Substitutions in a nanobody modelled against a DUF1257 domain-containing protein

The target was a DUF1257 domain-containing protein from the Terrabacteria group, possibly a single domain of it.

Target sequence: MSVYMKLKYKTKFNDKEILKKAFKKANVHYLEKDNELICDIECYELHFIKSKTGEYEIQTRGYNDWKDDIKHFRDKVSEHYNQLAKEKVQKQICDNIKSQIKKNPSYKLEQEEVLEDNSILLTISI

Starting nanobody, numbered sequentially along the chain: QVQLQESGGGLVQPGGSLRLSCAASGDISTFKADGWYRQSPGKQRELVATISSKGRTKHVYSVKGRFTISRENAKNAWYLQMNSLKPEDTGVYYCHAYLGLLRHSWGQGTQVTVSS

In silico complex, binder last:
């Protein structure tokens, strides 16, 4: 039995710029209005609204049996979001290490590689 | 921008049938969803049925099994077949299109009256 209601889905997304990039990676068109991000999946108008604790919440109106479609969409965006968030942290750590290397004139950064597991290998010579 | 025009409303006895039509000025294959809403006297406008661009339909519980939404892309139209009509189905019926990204279009409404 279908019930028409206001639907809310919690997310772990707390960075708007990473979320926007995740939408682009997922080929999701969106509109930014009034500090909300608005997008569509099929017939669902989805509003990404930042909660008081800083995470985005997905709000829509629809039937209770639409929840699987919306959860699948959230999971798809989460996959891209989490990868982009990880890459941002890795870049910050890598930049900090490279800054420390430059402070010591005895060391020379020779190579920087991204490995298969998305880790970063820095090769340093004396 | 997209204009919608309802037709098929009227007066019918309880137990009777009506078929509402909505004609659109734009290519409905580009719409995200099409629907029918109704407003009874003294009440807020409420959803009746929706059909997605992929043909997935939903009907509110009070009309399930009696009303059927359908869509005909070749004619840029969608329909509401209303069977087993009851006096509580009386109201103004509006067709609705969701075009995506907060864009909506509404018809002007057609009166449906179910009375003996």

All structures and binding effects described here were predicted by computation, and none was measured.

The first design, L101A in the binder's CDR3, gave a large predicted loss. Leucine had rested against target H29 and Y30, with its backbone hydrogen-bonded to target D40. With alanine, the complex could not be modelled reliably, suggesting that a methyl group offered too little nonpolar surface here.

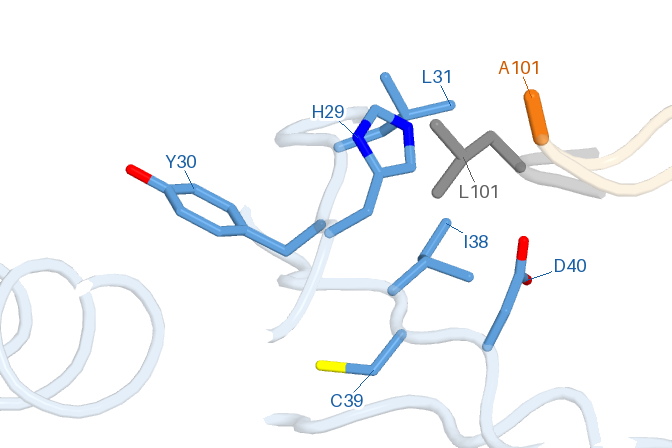
L101A beside target H29, Y30 and D40, with the old side chain gray, the new one orange and target residues blue. These views use one predicted model apiece and draw its polar contacts as dashes; the text counts only contacts that most of the models share.

With L101K, predicted binding was also far weaker than at the start, and no dependable pose emerged. Lysine is long enough to replace leucine, but its charged tip and unbranched chain probably suited the surface around target H29 and Y30 poorly.

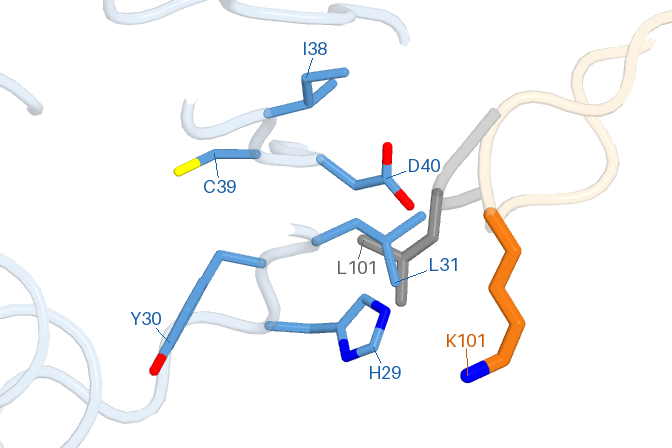
L101K with target H29, Y30, L31 and D40.

Combining K32I in CDR1 with G100P in CDR3 sharply decreased predicted affinity. Binder K32 had grazed target D40, E42 and C43, and binder G100 had grazed D40. The new pose was uncertain. Removing a positive charge near acidic residues or stiffening the loop with proline could each have been responsible.

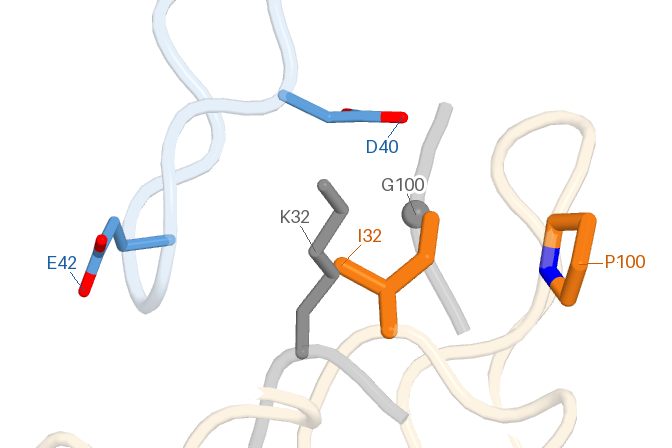
K32I and G100P with target D40 and E42.

L102G in CDR3 left predicted binding about the same. Leucine had packed against target L31, I38 and E45, whereas glycine only brushed I38 and E45. Binder Y98 lost its hydrogen bond to E45, but binder R56 and K58 gained packing against target W66 and D65, respectively, perhaps in compensation. The starting design remained the running best.

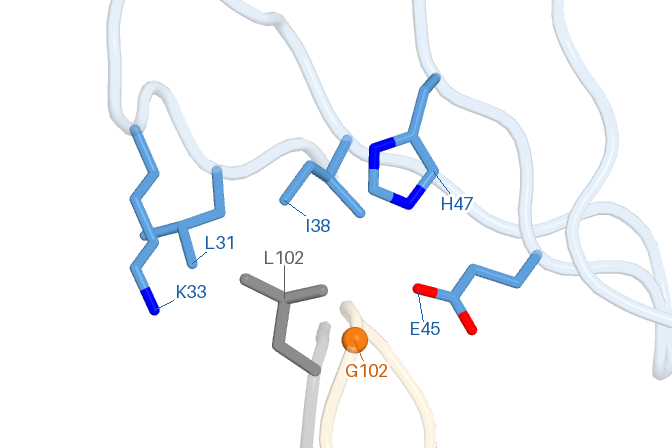
L102G with target L31, I38 and E45.

G100A and L101I, made together in CDR3, produced a predicted gain and became the running best. The pose shifted. Residue 100 went from grazing target D40 to grazing E45, and residue 101 exchanged its contacts with target H29, Y30 and D40 for packing against L31, I38 and C39, a nonpolar strand surface suited to isoleucine. Binder K32 formed a salt bridge with target D40, and the backbone of binder L102 hydrogen-bonded to E45. These additions apparently outweighed the loss of CDR2 interactions with target E42, C43 and Y44, although neither substitution could be credited alone.

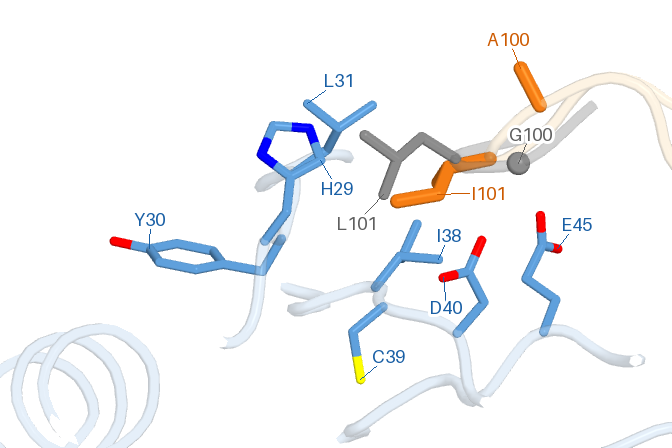
G100A and L101I with target L31, I38, C39, D40 and E45.

I51S in CDR2 made no clear difference to predicted affinity and was not kept. Neither side chain touched the target consistently. New contacts appeared elsewhere, from binder S52 to target E42 and from binder E46 to target Y63, but brought no net advantage.

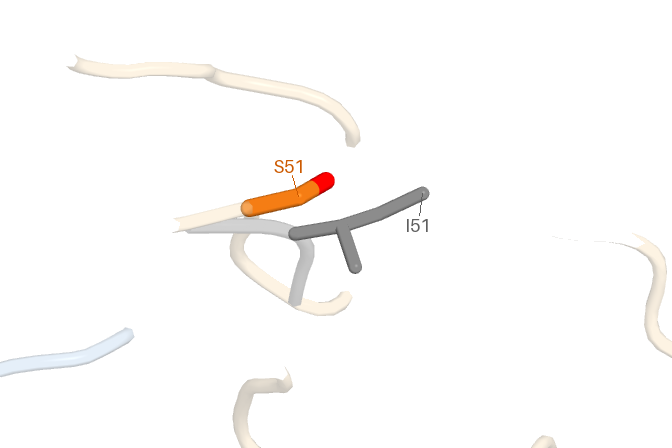
I51S, with no target residue close enough to be drawn.

L102F was expected to hurt binding. Phenylalanine retained leucine's packing against target I38 and the backbone hydrogen bond to E45, and added packing against target K33, E45 and H47. The broader contact did not explain the loss, though a rigid ring may have fitted awkwardly among these mostly polar neighbours.

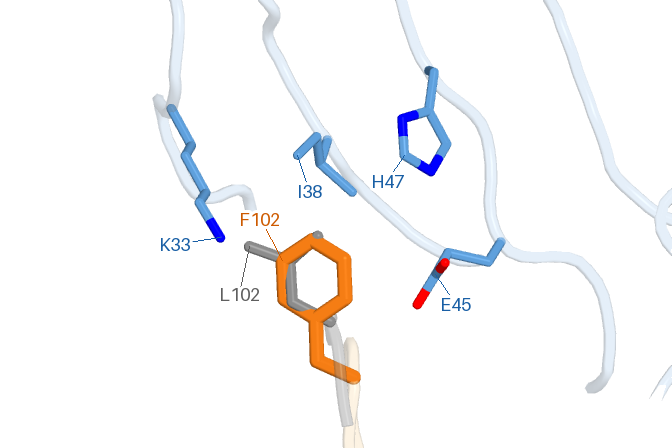
L102F with target K33, I38, E45 and H47.

Predicted affinity was essentially unchanged by Y98F in CDR3. Removing the hydroxyl eliminated a hydrogen bond to target D40, but the ring stayed against D40 and E45 and also met target C43 and Y44. The hydroxyl thus seemed dispensable, possibly because ring packing made up for it. The running best kept tyrosine.

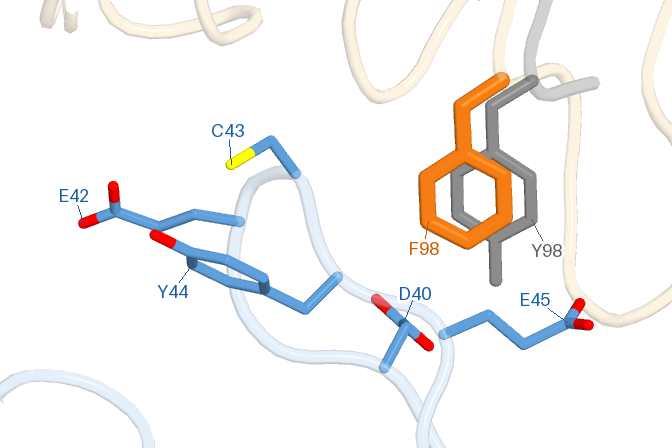
Y98F with target D40, C43, Y44 and E45.

Y98W with A100L caused a large predicted loss. Tyrosine had lain against target D40 and E45, while alanine had only skimmed E45. No trustworthy pose was found once both were enlarged. Crowding against the target's strands was plausible, but could not be assigned to either substitution.

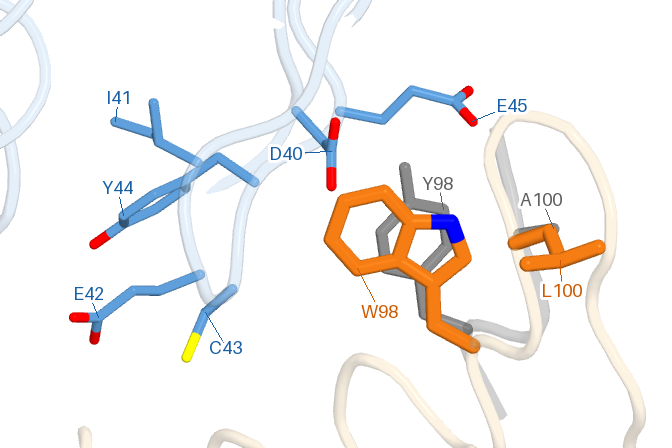
Y98W and A100L with target D40, C43, Y44 and E45.

Pairing Y98F with R103S, also in CDR3, was predicted neither to help nor to hurt. Phenylalanine again traded the hydrogen bond to target D40 for wider packing. Serine, like arginine, made only marginal contact with target E45. Since Y98F alone had behaved similarly, the charge at binder position 103 appeared to matter little.

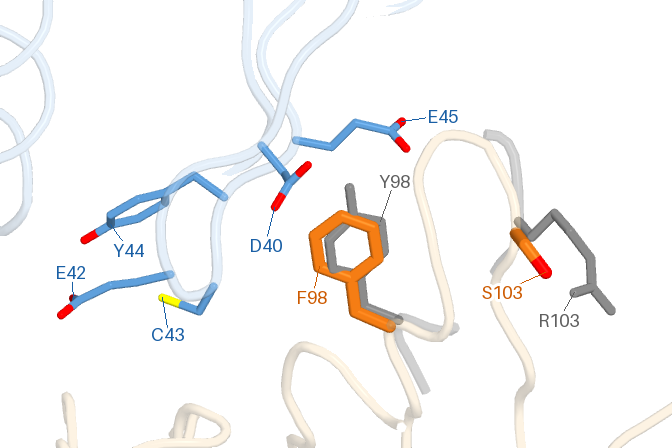
Y98F and R103S with target D40, C43 and E45.

T50V in CDR2 strengthened predicted binding and was carried into the running best. Threonine had scarcely reached target C43 and W66, whereas valine packed against both. The two side chains are similar in shape, so replacing a hydroxyl with a methyl probably gave a better chemical match to the nonpolar sulfur and indole ring.

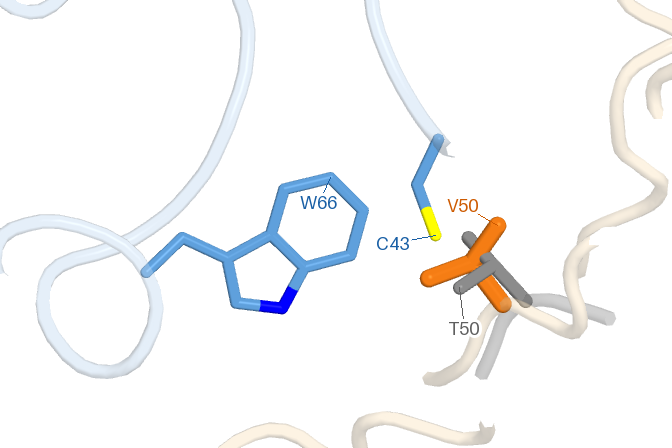
T50V with target C43 and W66.

Predicted affinity fell steeply with L102H. Histidine preserved both the packing against target I38 and the backbone hydrogen bond to E45, and some contacts were gained elsewhere, so the contacts offered no explanation. Together with L102F, the result suggested that rings were unwelcome here, although removing the side chain had been tolerated in the starting design.

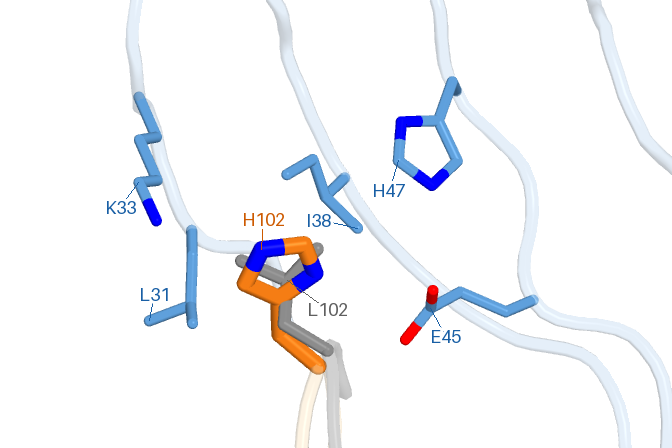
L102H with target K33, I38, E45 and H47.

Y98F combined with L102H likewise gave much weaker predicted binding than the running best. Phenylalanine packed against target D40, C43 and E45 without tyrosine's hydrogen bond, and histidine kept leucine's contacts with I38 and E45. The separate substitutions pointed to histidine as the likely cause.

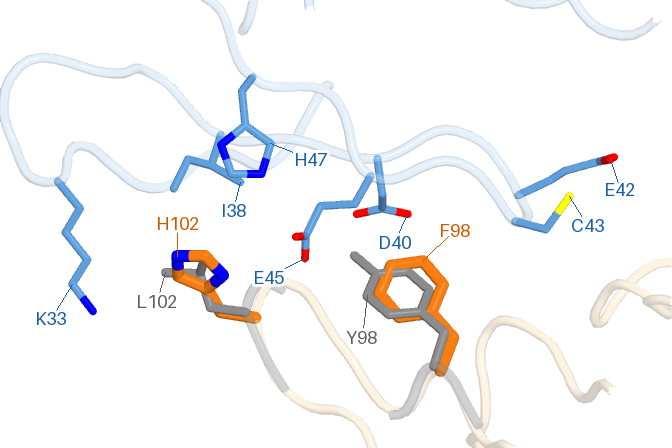
Y98F and L102H with target I38, D40, C43 and E45.

A33M in CDR1 decreased predicted affinity. Alanine had packed against target C43, and methionine kept this contact while extending to target W66. The added contact left the decrease unexplained, although ordering a flexible side chain can cost more than its packing returns.

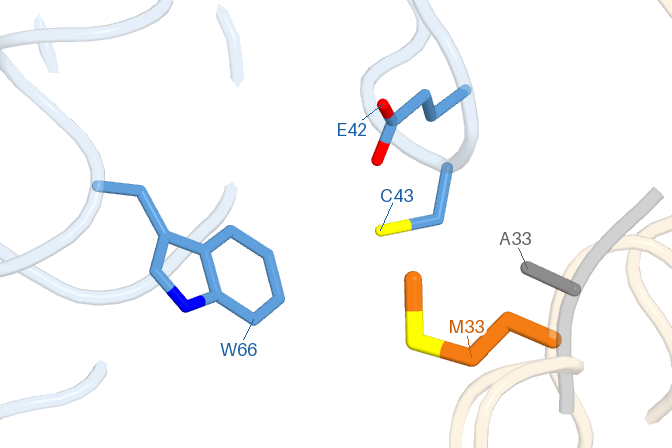
A33M with target C43 and W66.

K32Y with S52G in CDR2 had no appreciable effect on predicted binding and was not retained. Tyrosine stayed against target D40 but could not form lysine's salt bridge, and glycine reduced serine's packing against target E42 to a light touch. Other losses included the hydrogen bond from binder Y98 to D40 and a salt bridge from binder R56 to E42. These may have been offset by new hydrogen bonds from the backbone of binder K54 to E42 and from binder Q44 to target R61.

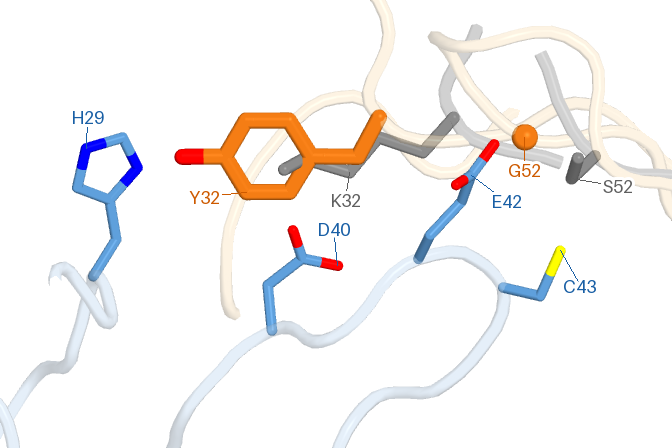
K32Y and S52G with target D40, E42 and C43.

With S52A, predicted affinity held steady, and the running best stood. Alanine packed against target E42 just as serine had, suggesting that a small side chain sufficed without a hydroxyl.

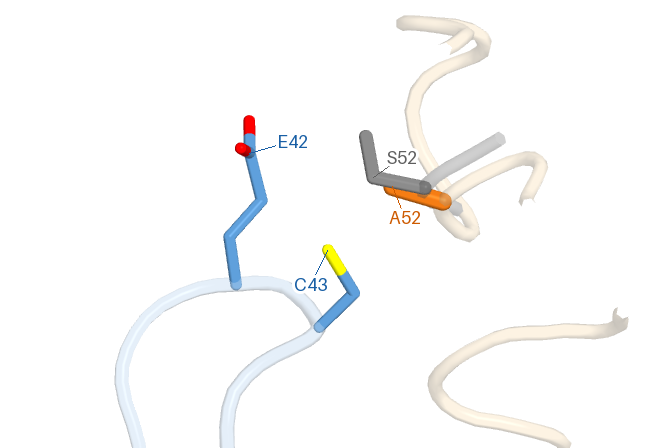
S52A with target E42 and C43.

A33V brought a predicted loss. Valine packed against target C43, as alanine had, and reached nothing new. The contacts did not account for the decline, but branching next to the backbone may have been hard to accommodate.

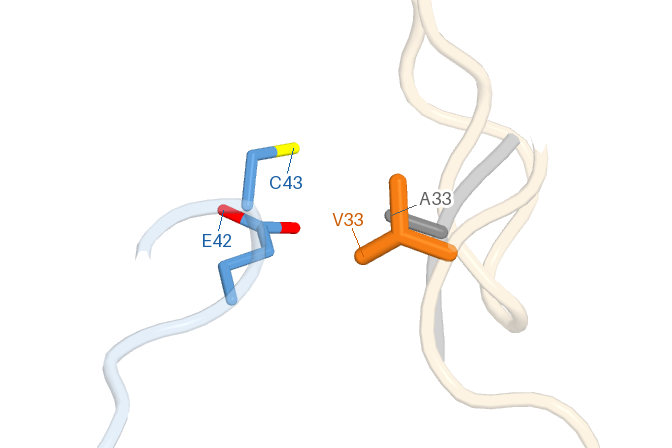
A33V with target E42 and C43.

A33Y increased predicted affinity and became the running best. Tyrosine kept alanine's contact with target C43, added packing against target Y44 and hydrogen-bonded to the backbone of target E45. In the framework, binder Y37 gained a hydrogen bond to target Y4, and binder Q44 bonded to the Y4 backbone and to target R61, while binder R56 lost its salt bridge with E42. Because methionine and valine had both been predicted to hurt, the benefit probably came from a flat ring positioning a hydroxyl, rather than from bulk alone.

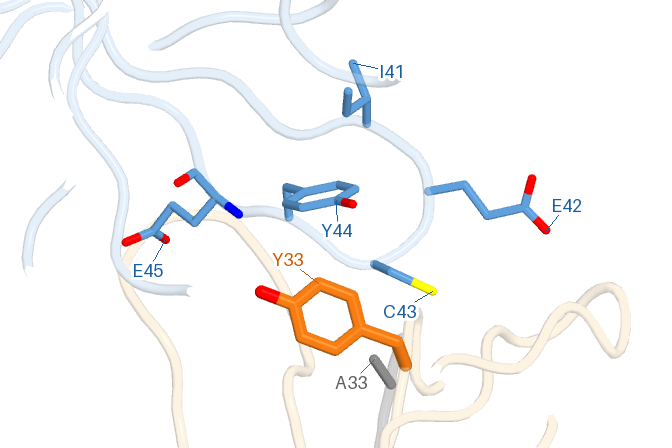
A33Y with target C43, Y44 and E45.

This design, carrying A33Y, T50V, G100A and L101I, was the best overall. Its interface was modelled with confidence, and its predicted binding was far stronger than that of the starting nanobody.

Final sequence: QVQLQESGGGLVQPGGSLRLSCAASGDISTFKYDGWYRQSPGKQRELVAVISSKGRTKHVYSVKGRFTISRENAKNAWYLQMNSLKPEDTGVYYCHAYLAILRHSWGQGTQVTVSS

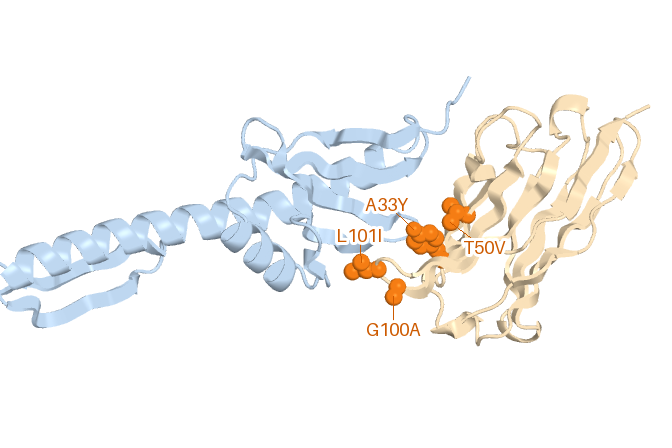
The whole final complex, with the target pale blue, the binder pale orange and the side chains that differ from the start shown as orange spheres.

The predictions favored a binder that covered the target from I38 to E45 with closely matched side chains. At binder position 101 they favored a branched nonpolar residue, with isoleucine, introduced alongside A100, finally covering target H29, Y30, L31, I38 and C39. Around target C43 they favored valine at binder position 50 and tyrosine at 33, while position 98 accepted tyrosine or phenylalanine against target D40 and E45. At the margins, binder K32 paired with target D40, binder R56 and K58 paired with target D69, and framework residues met target Y4, R61, Y63 and W66, although these contacts were not tested individually. Binder positions 51, 52 and 103 tolerated the smaller residues tried.

The predictions disfavored alanine or lysine at binder position 101, phenylalanine and especially histidine at 102, and methionine or valine at 33, as well as the pairs K32I with G100P and Y98W with A100L. Additional contact alone was a poor guide to predicted affinity, which appeared to depend more on the shape and polarity of each side chain.